# Varying a nanobody against an SMI1/KNR4 family protein

The target is an SMI1/KNR4 family protein from Micromonosporaceae.

Target sequence: MDDLTRADLENVLPREGFAPDSYRLHGGIGANECYVLDLGPAGLEVYYSERGMKGSLRVFRTEGEACTYFLELLRRDLTTRRQQ

Starting nanobody, numbered sequentially along its chain: EVQLVESGGGLVQPGGSLRLSCAASGFTVGDYKVSWVRQAPGKGLEWIGRIKGSGDTNYNPSLKSLVTISRDNSKNTLYLQMNSLRAEDTATYYCARRIFYRNAPWSPDPRYNFYWGQGTTVTVSS

Modelled complex:
Amino acid sequence: MDDLTRADLENVLPREGFAPDSYRLHGGIGANECYVLDLGPAGLEVYYSERGMKGSLRVFRTEGEACTYFLELLRRDLTTRRQQ
Amino acid sequence: EVQLVESGGGLVQPGGSLRLSCAASGFTVGDYKVSWVRQAPGKGLEWIGRIKGSGDTNYNPSLKSLVTISRDNSKNTLYLQMNSLRAEDTATYYCARRIFYRNAPWSPDPRYNFYWGQGTTVTVSS
């Protein structure tokens, strides 16, 4: 079973109906009020961007773990969806 | 302390209009994304739309033609205008704002990741 990648999420997130302005998969520059997945110096970072700050920052050593966690965060937050 | 208080619910006839209010305290509404959400009896939560701190709005596509979210920063209040109401719009309506955890992980229970109001009930009936 293959681990999720950011490329996989590029297809999965729109298909599950997540609003595009609710997430960033390729860095947080200019991000605000959305979930961010970004490659940092210590690994893949997952956080919520608010007013230039990183909220609930987690760092993962593998892309698969980061992507799985990121998908779960979005699924738990009903405010990220467009509703289909 | 952050608080959200919804008001303006009540009984309305089909085809009618209603404006709900969400009075916020403990934060400035112009600085945060705030959402409107509803729950019909016996159903799950349904996202209606949200307004970002910038003023940008986004709506559930199935409701977009029926609802408008606005904000009055001088009253620290959000509004949900609903038009052409139908029986299926009967629900409890909530506003919600995400809790920002600077140094703590997300709760696995999503109820603990948002500030919620107590809700205001809208009944659409003849």

All structures and binding outcomes here come from computer predictions, not measurements.

## Step 1: F100L

The starting design is our first template, meaning the best design so far. Its Phe100, in the CDR3 loop, rests against the target's Glu50, Met53, Lys54 and Gly55. With leucine there, is the nanobody predicted to hold on as well as before?

Result: No, it is predicted to hold on less well, so Phe100 stays. The variant yields no reliable bound structure, but leucine may be too small to replace the flat ring.

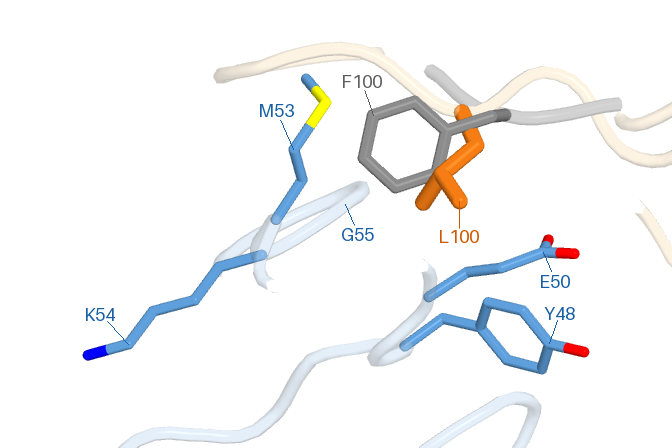
F100L, with the old side chain in gray, the new one in orange, and target residues including Glu50, Met53 and Lys54 in blue. In every panel, a dashed line is a polar contact in that particular model; only those that persist from model to model count as bonds in the text.

## Step 2: W106T

In CDR3, Trp106 lies against the target's Tyr35, Tyr48, Ser56, Tyr69 and Leu73. Is it true that a much smaller threonine would leave predicted binding unaffected?

Result: Yes, essentially unaffected, and the template stays. Threonine only grazes the target's Ser56, Tyr69, Leu73 and Arg76, and binder Asp31 stops packing against target Arg51. The contacts don't explain why these losses cost so little.

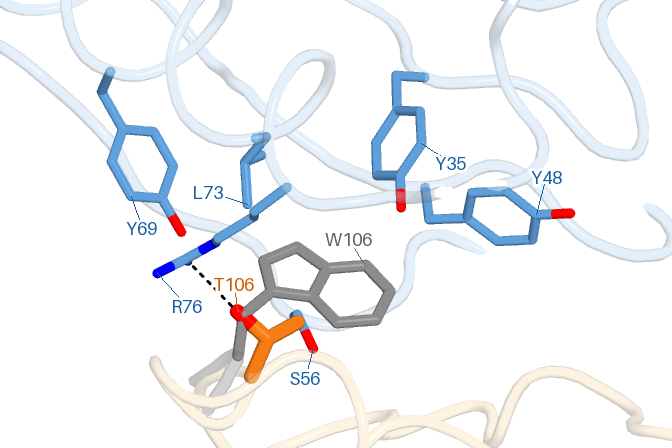
W106T beside target Tyr35, Tyr48, Ser56 and Leu73.

## Step 3: W106F

Phenylalanine replaces the same tryptophan, offering that largely aromatic patch one ring instead of two. Which is predicted to bind more tightly, this variant or the template?

Result: The W106F variant, which becomes the template. Phe106 loses target Tyr69 but keeps the other four partners, and its backbone adds a hydrogen bond to target Ser56. The smaller ring may let the loop settle more comfortably.

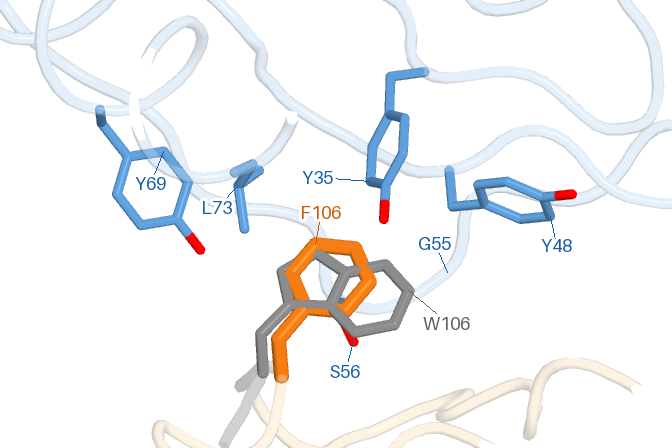
W106F with target Tyr35, Tyr48, Ser56, Tyr69 and Leu73.

## Step 4: T57L

Thr57, in the nanobody's CDR2, makes no lasting contact with the target. Does a variant with leucine here hold on as well in the model?

Result: Yes, just as well, and the template is unchanged. Leucine finds no steady partner either. Binder Lys52 picks up packing and a hydrogen bond with target Asp21, to no evident benefit.

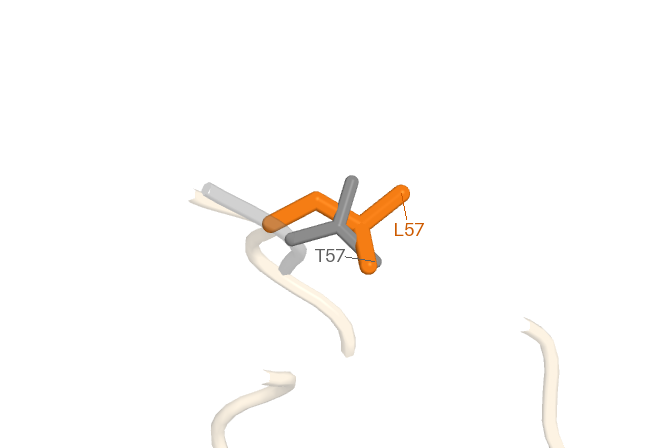
T57L, with no target residue near enough to draw.

## Step 5: R98H

Arg98 in CDR3 forms a salt bridge with target Asp77, hydrogen-bonds to target Tyr35, and leans on that tyrosine and target Tyr48. Would histidine leave predicted binding unaffected?

Result: No, predicted binding drops sharply, and Arg98 stays. The model cannot place this variant with confidence. Histidine is shorter and mostly neutral, so it probably cannot sustain the salt bridge.

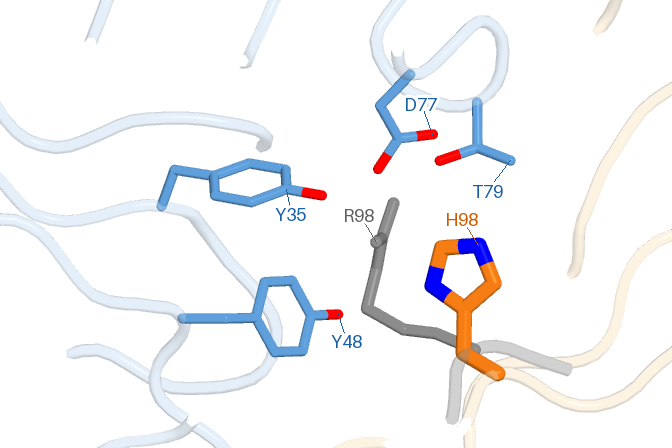
R98H near target Tyr35, Tyr48, Asp77 and Thr79.

## Step 6: P110A

Pro110 in CDR3 touches Arg76, on a target helix. Compare an alanine variant with the template: which is expected to bind more tightly?

Result: Neither; they look equivalent, and the replacement is not kept. Alanine still touches target Arg76, which suggests that proline's rigid ring is not essential.

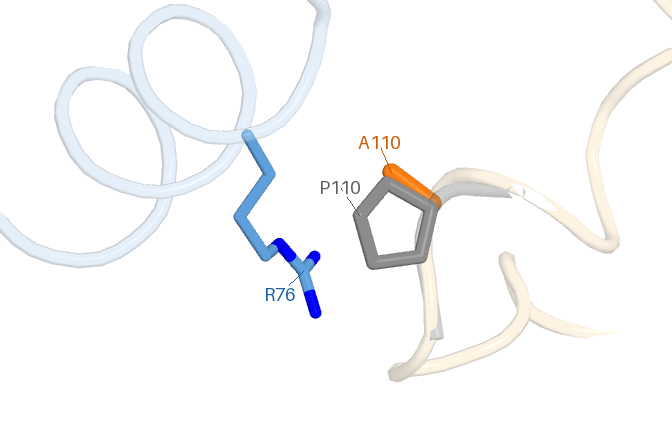
P110A next to target Arg76.

## Step 7: K52Y

In the template, Lys52 of CDR2 makes a salt bridge with Asp21 in a target loop. With tyrosine instead, is the nanobody expected to hold on as well?

Result: Yes, just as well, though Lys52 stays. Tyrosine lies against target Asp21, which loses its salt bridge to binder Arg50 too. New contacts may compensate: binder Lys33 and Arg50 hydrogen-bond to the target backbone at Glu33 and Thr79 respectively, and binder Ser35 meets that threonine.

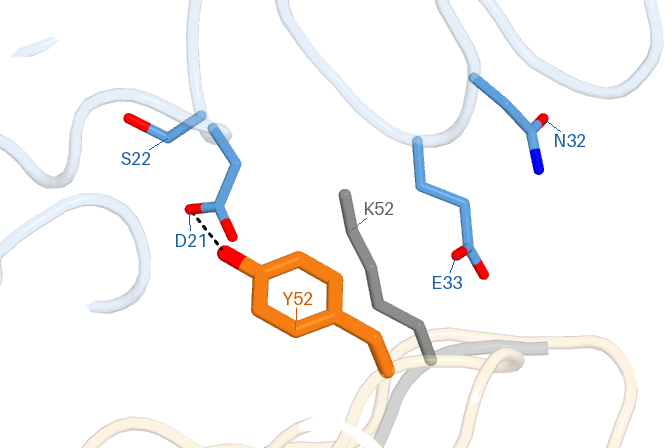
K52Y with target Asp21, Ser22, Asn32 and Glu33.

## Step 8: F100Y

Tyrosine adds a hydroxyl to binder Phe100, whose ring covers the target's strand residues Glu50, Met53, Lys54 and Gly55. Is it true that computed binding would be unaffected?

Result: No, computed binding drops, so Phe100 remains. There is no dependable structure to inspect, but the site may lack room or a partner for the hydroxyl.

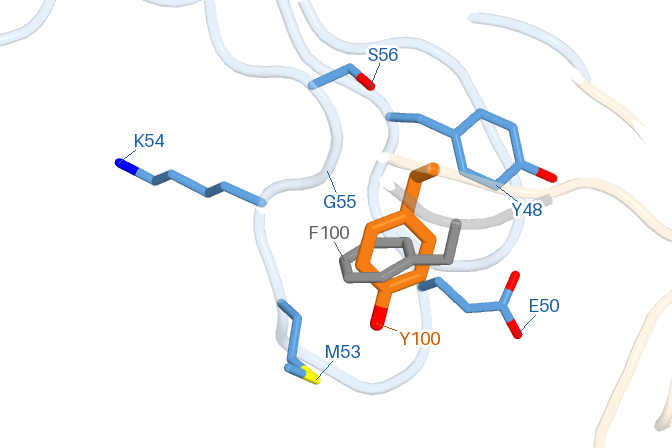
F100Y among target Glu50, Met53, Lys54 and Gly55.

## Step 9: P110D

Aspartate puts a negative charge where binder Pro110 meets target Arg76. Which has the tighter predicted binding, variant or template?

Result: The P110D variant, and it becomes the template. Asp110 touches target Arg76 and Asp77, while binder Lys52 gains a hydrogen bond to the backbone of target Asp21. Attraction to the arginine plausibly outweighs repulsion from Asp77, although no salt bridge appears.

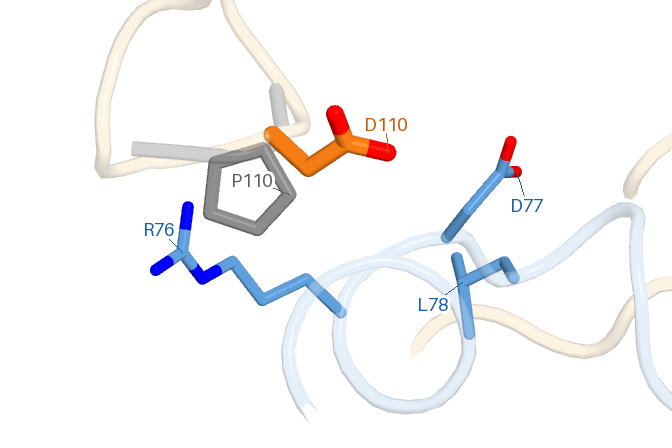
P110D beside target Arg76, Asp77 and Leu78.

## Step 10: R98G

Glycine removes the side chain with which binder Arg98 engages target Tyr35, Tyr48 and Asp77. Does the modelled variant still hold on as well?

Result: No, it is predicted to hold on far less well, and is set aside. No trustworthy bound arrangement emerges. As with histidine, losing the long, positively charged side chain is the likely cause.

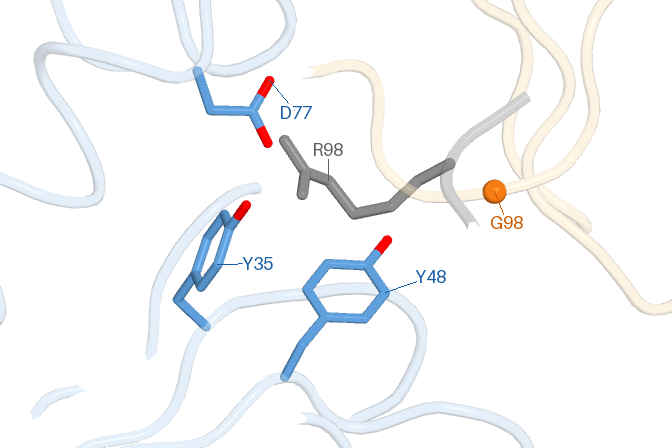
R98G with target Tyr35, Tyr48 and Asp77.

## Step 11: F114T

Phe114, near the end of CDR3, sits against Thr79 in a target loop. Would replacing it with threonine leave predicted binding unaffected?

Result: No, predicted binding falls steeply, so Phe114 stays. Thr114 keeps no consistent contact with the target. The ring probably supplies needed reach, and may also brace CDR3.

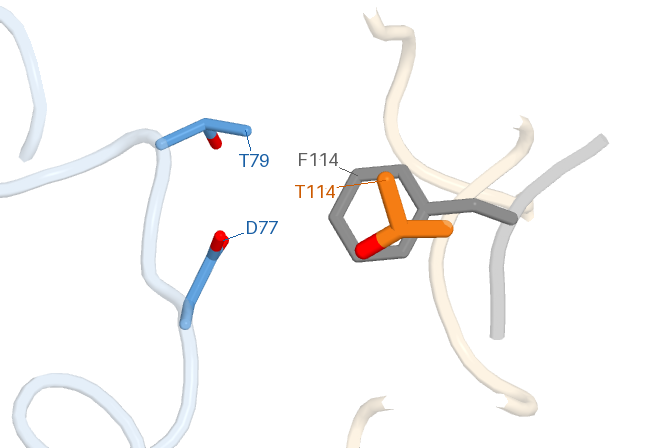
F114T near target Asp77 and Thr79.

## Step 12: F106D

Binder Phe106 nestles against target Tyr35, Tyr48, Ser56 and Leu73. Between an aspartate variant and the template, which is computed to bind more tightly?

Result: The template, which stays. Asp106 hydrogen-bonds to target Ser56 and still touches Leu73, but leaves both tyrosines. Binder Ala104 loses its backbone hydrogen bond to that serine, while binder Arg98, Tyr101 and Pro105 gain packing. A charge probably suits this largely hydrophobic patch poorly.

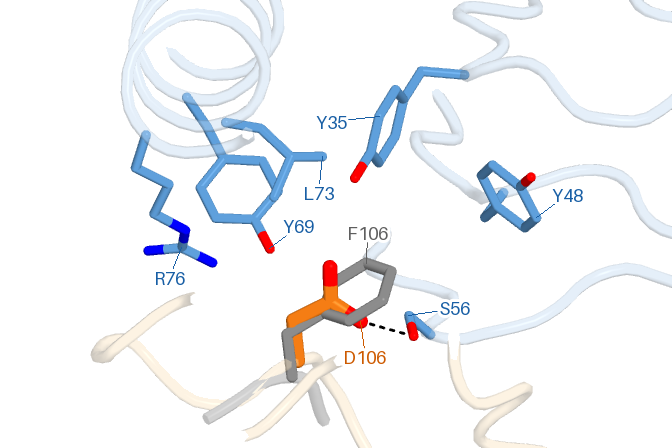
F106D facing target Tyr35, Tyr48, Ser56 and Leu73.

## Step 13: D110Y

Binder Asp110 lies beside target Arg76 and Asp77. With a bulky, neutral tyrosine in its place, is the nanobody predicted to hold on as well?

Result: No, its predicted hold is weaker, and Asp110 stays. Tyr110 touches target Arg76 and Leu78, and binder Pro61 reaches target Gln84. That packing apparently cannot make up for the lost charge.

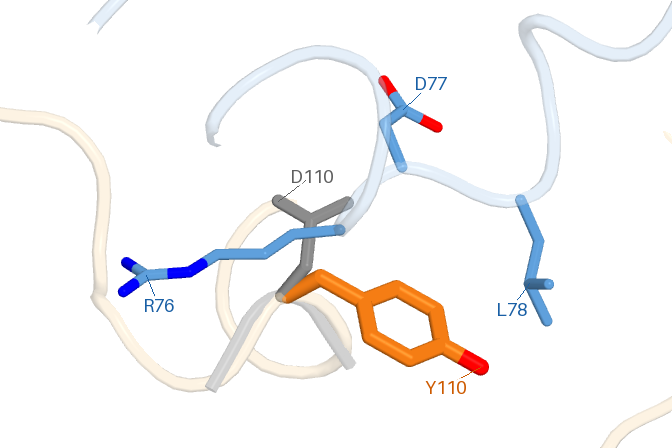
D110Y alongside target Arg76, Asp77 and Leu78.

## Step 14: F106N

Asparagine puts a neutral, polar group where binder Phe106 meets target Tyr35, Tyr48, Ser56 and Leu73. Is it true that modelled binding would be unaffected?

Result: No, modelled binding drops, so Phe106 remains. Asn106 hydrogen-bonds to target Ser56 through both backbone and side chain, and binder Pro61 meets target Gln84, but the ring's packing is gone. Even uncharged, a polar group seems a poor trade for phenylalanine.

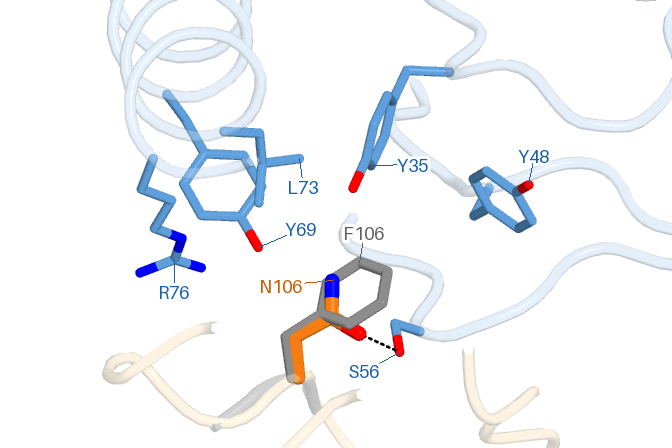
F106N among target Tyr35, Tyr48, Ser56 and Leu73.

## Step 15: D110N

Asparagine keeps the shape of binder Asp110, next to target Arg76 and Asp77, while removing its charge. Which is predicted to bind more tightly, variant or template?

Result: The template, so Asp110 is kept. Asn110 still touches target Arg76 and even hydrogen-bonds to its backbone. Such a close comparison points to charge as aspartate's likely advantage.

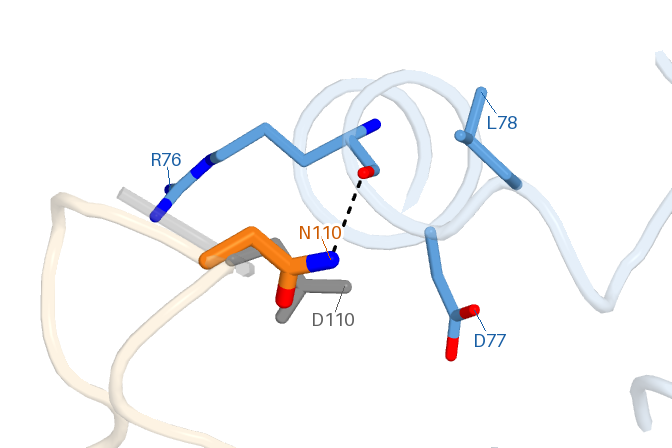
D110N with target Arg76, Asp77 and Leu78.

## Step 16: G53S

Gly53 in CDR2 hydrogen-bonds through its backbone to Glu33 on a target strand. With serine here, does the nanobody hold on as well in the prediction?

Result: Yes, and it is predicted to hold on far better, making this the new template. Ser53 keeps the backbone bond and adds another from its hydroxyl to the same glutamate. This double grip probably explains the gain, which comes even as binder Phe106 loses touch with target Leu73.

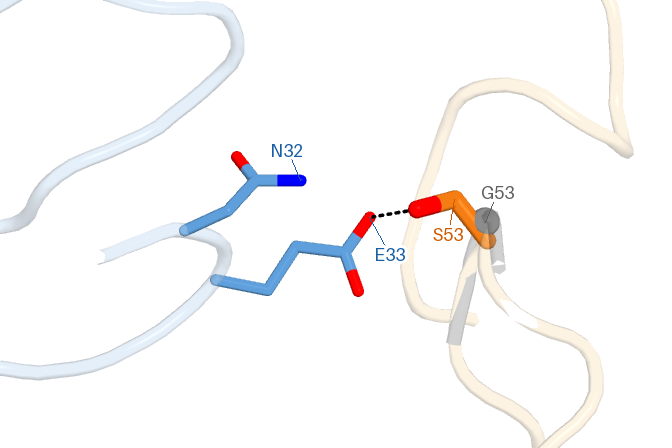
G53S beside target Asn32 and Glu33.

## Step 17: K33L

The nanobody's Lys33, in CDR1, lies along target Glu33 and hydrogen-bonds to it through the lysine's backbone. Would leucine leave expected binding unaffected?

Result: Yes, essentially unaffected, and the template stays. Leucine preserves both contacts, so the charge seems dispensable. Target Leu78 trades its contact with binder Leu45 for ones with binder Phe114 and Asp110, and the latter also touches target Asp77.

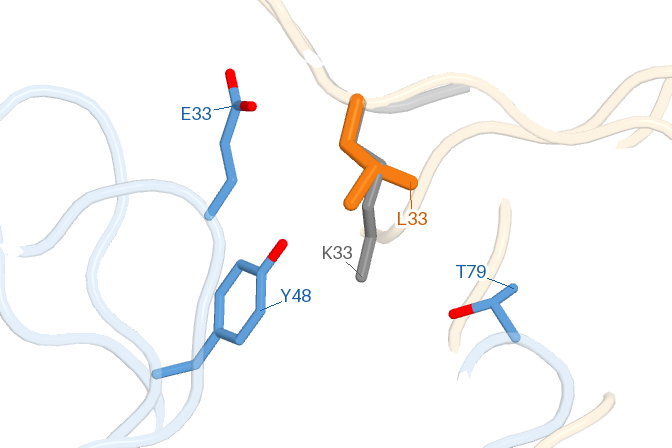
K33L with target Glu33, Tyr48 and Thr79.

## Step 18: Y101F

Tyr101 in CDR3 shares a backbone-to-backbone hydrogen bond with target Ser56, and phenylalanine removes only its hydroxyl. Which is expected to bind more tightly, variant or template?

Result: The template, which keeps Tyr101. The backbone bond survives, while binder Lys52 loses its packing against target Asp21 and binder Phe106 regains target Leu73. These contacts don't clearly explain the decline.

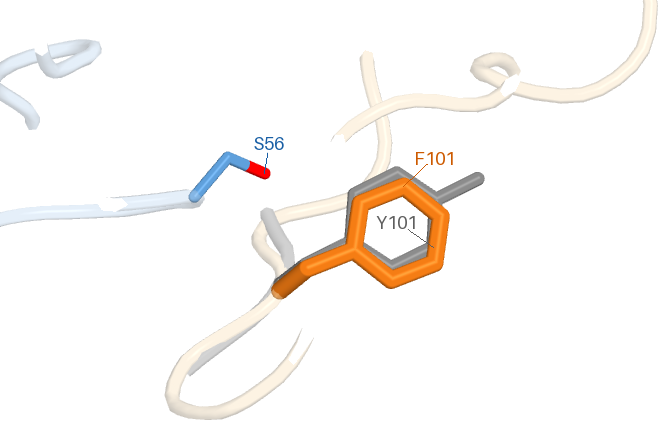
Y101F next to target Ser56.

## Step 19: N58V

Asn58 in CDR2 rests against Arg82, near the target's C-terminus. Is a valine variant predicted to hold on as well?

Result: Yes, just as well, and the template is unchanged. Valine touches the same arginine, suggesting that this contact needs no amide.

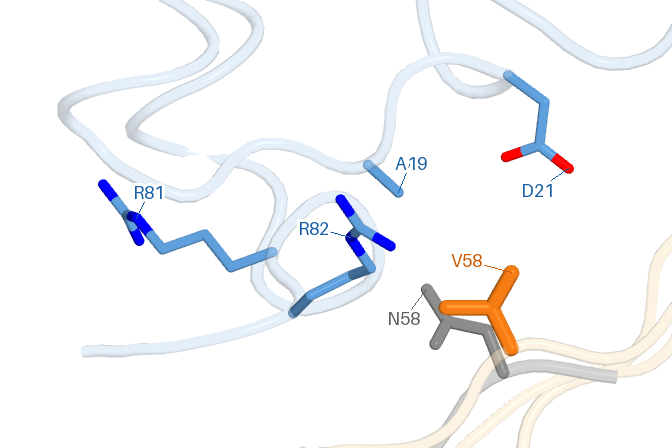
N58V near target Ala19, Asp21, Arg81 and Arg82.

## The final design: G53S/W106F/P110D

The best design in the series carries three replacements. Its interface is modelled with confidence, and its predicted binding is far better than that of the starting nanobody.

Final sequence: EVQLVESGGGLVQPGGSLRLSCAASGFTVGDYKVSWVRQAPGKGLEWIGRIKSSGDTNYNPSLKSLVTISRDNSKNTLYLQMNSLRAEDTATYYCARRIFYRNAPFSPDDRYNFYWGQGTTVTVSS

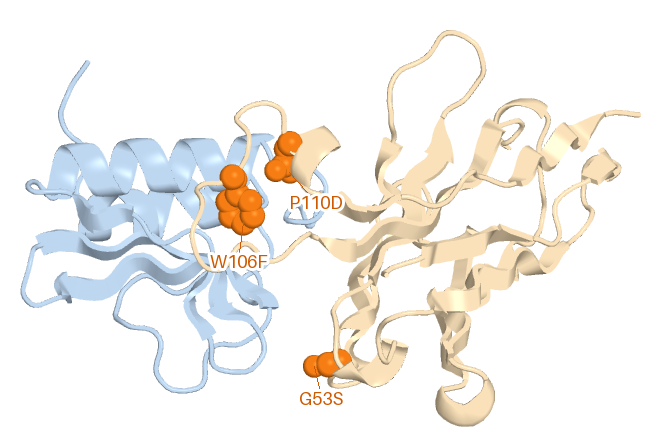
The whole final complex, with the target in pale blue, the binder in pale orange, and the G53S/W106F/P110D side chains as orange spheres.

## What this target wants from a binder

The predictions favor an interface anchored by CDR3. Binder Arg98 supplies a long, positive side chain for target Asp77 and Tyr35, and binder Phe114 supplies a large ring for target Thr79. The replacements at these two positions cause the largest predicted losses.

Elsewhere in that loop, the particular ring matters. Phenylalanine outperforms both leucine and tyrosine at binder position 100, while tyrosine is preferred to phenylalanine at 101 for unclear reasons. At binder position 106, facing target Tyr35 and Tyr48, phenylalanine is the best residue tried. Bulk alone does not account for that, since tryptophan and threonine rank alike.

The predictions also favor two well-placed polar groups on the binder: a serine hydroxyl at 53 for target Glu33, and a negative charge at 110 near target Arg76. Binder positions 33, 52, 57 and 58 each tolerate the one replacement tried, without gain.

The changes to avoid in the binder, on this computed evidence, are shortening Arg98 or Phe114, altering the rings at 100 and 101, putting aspartate or asparagine at 106, and neutralizing Asp110.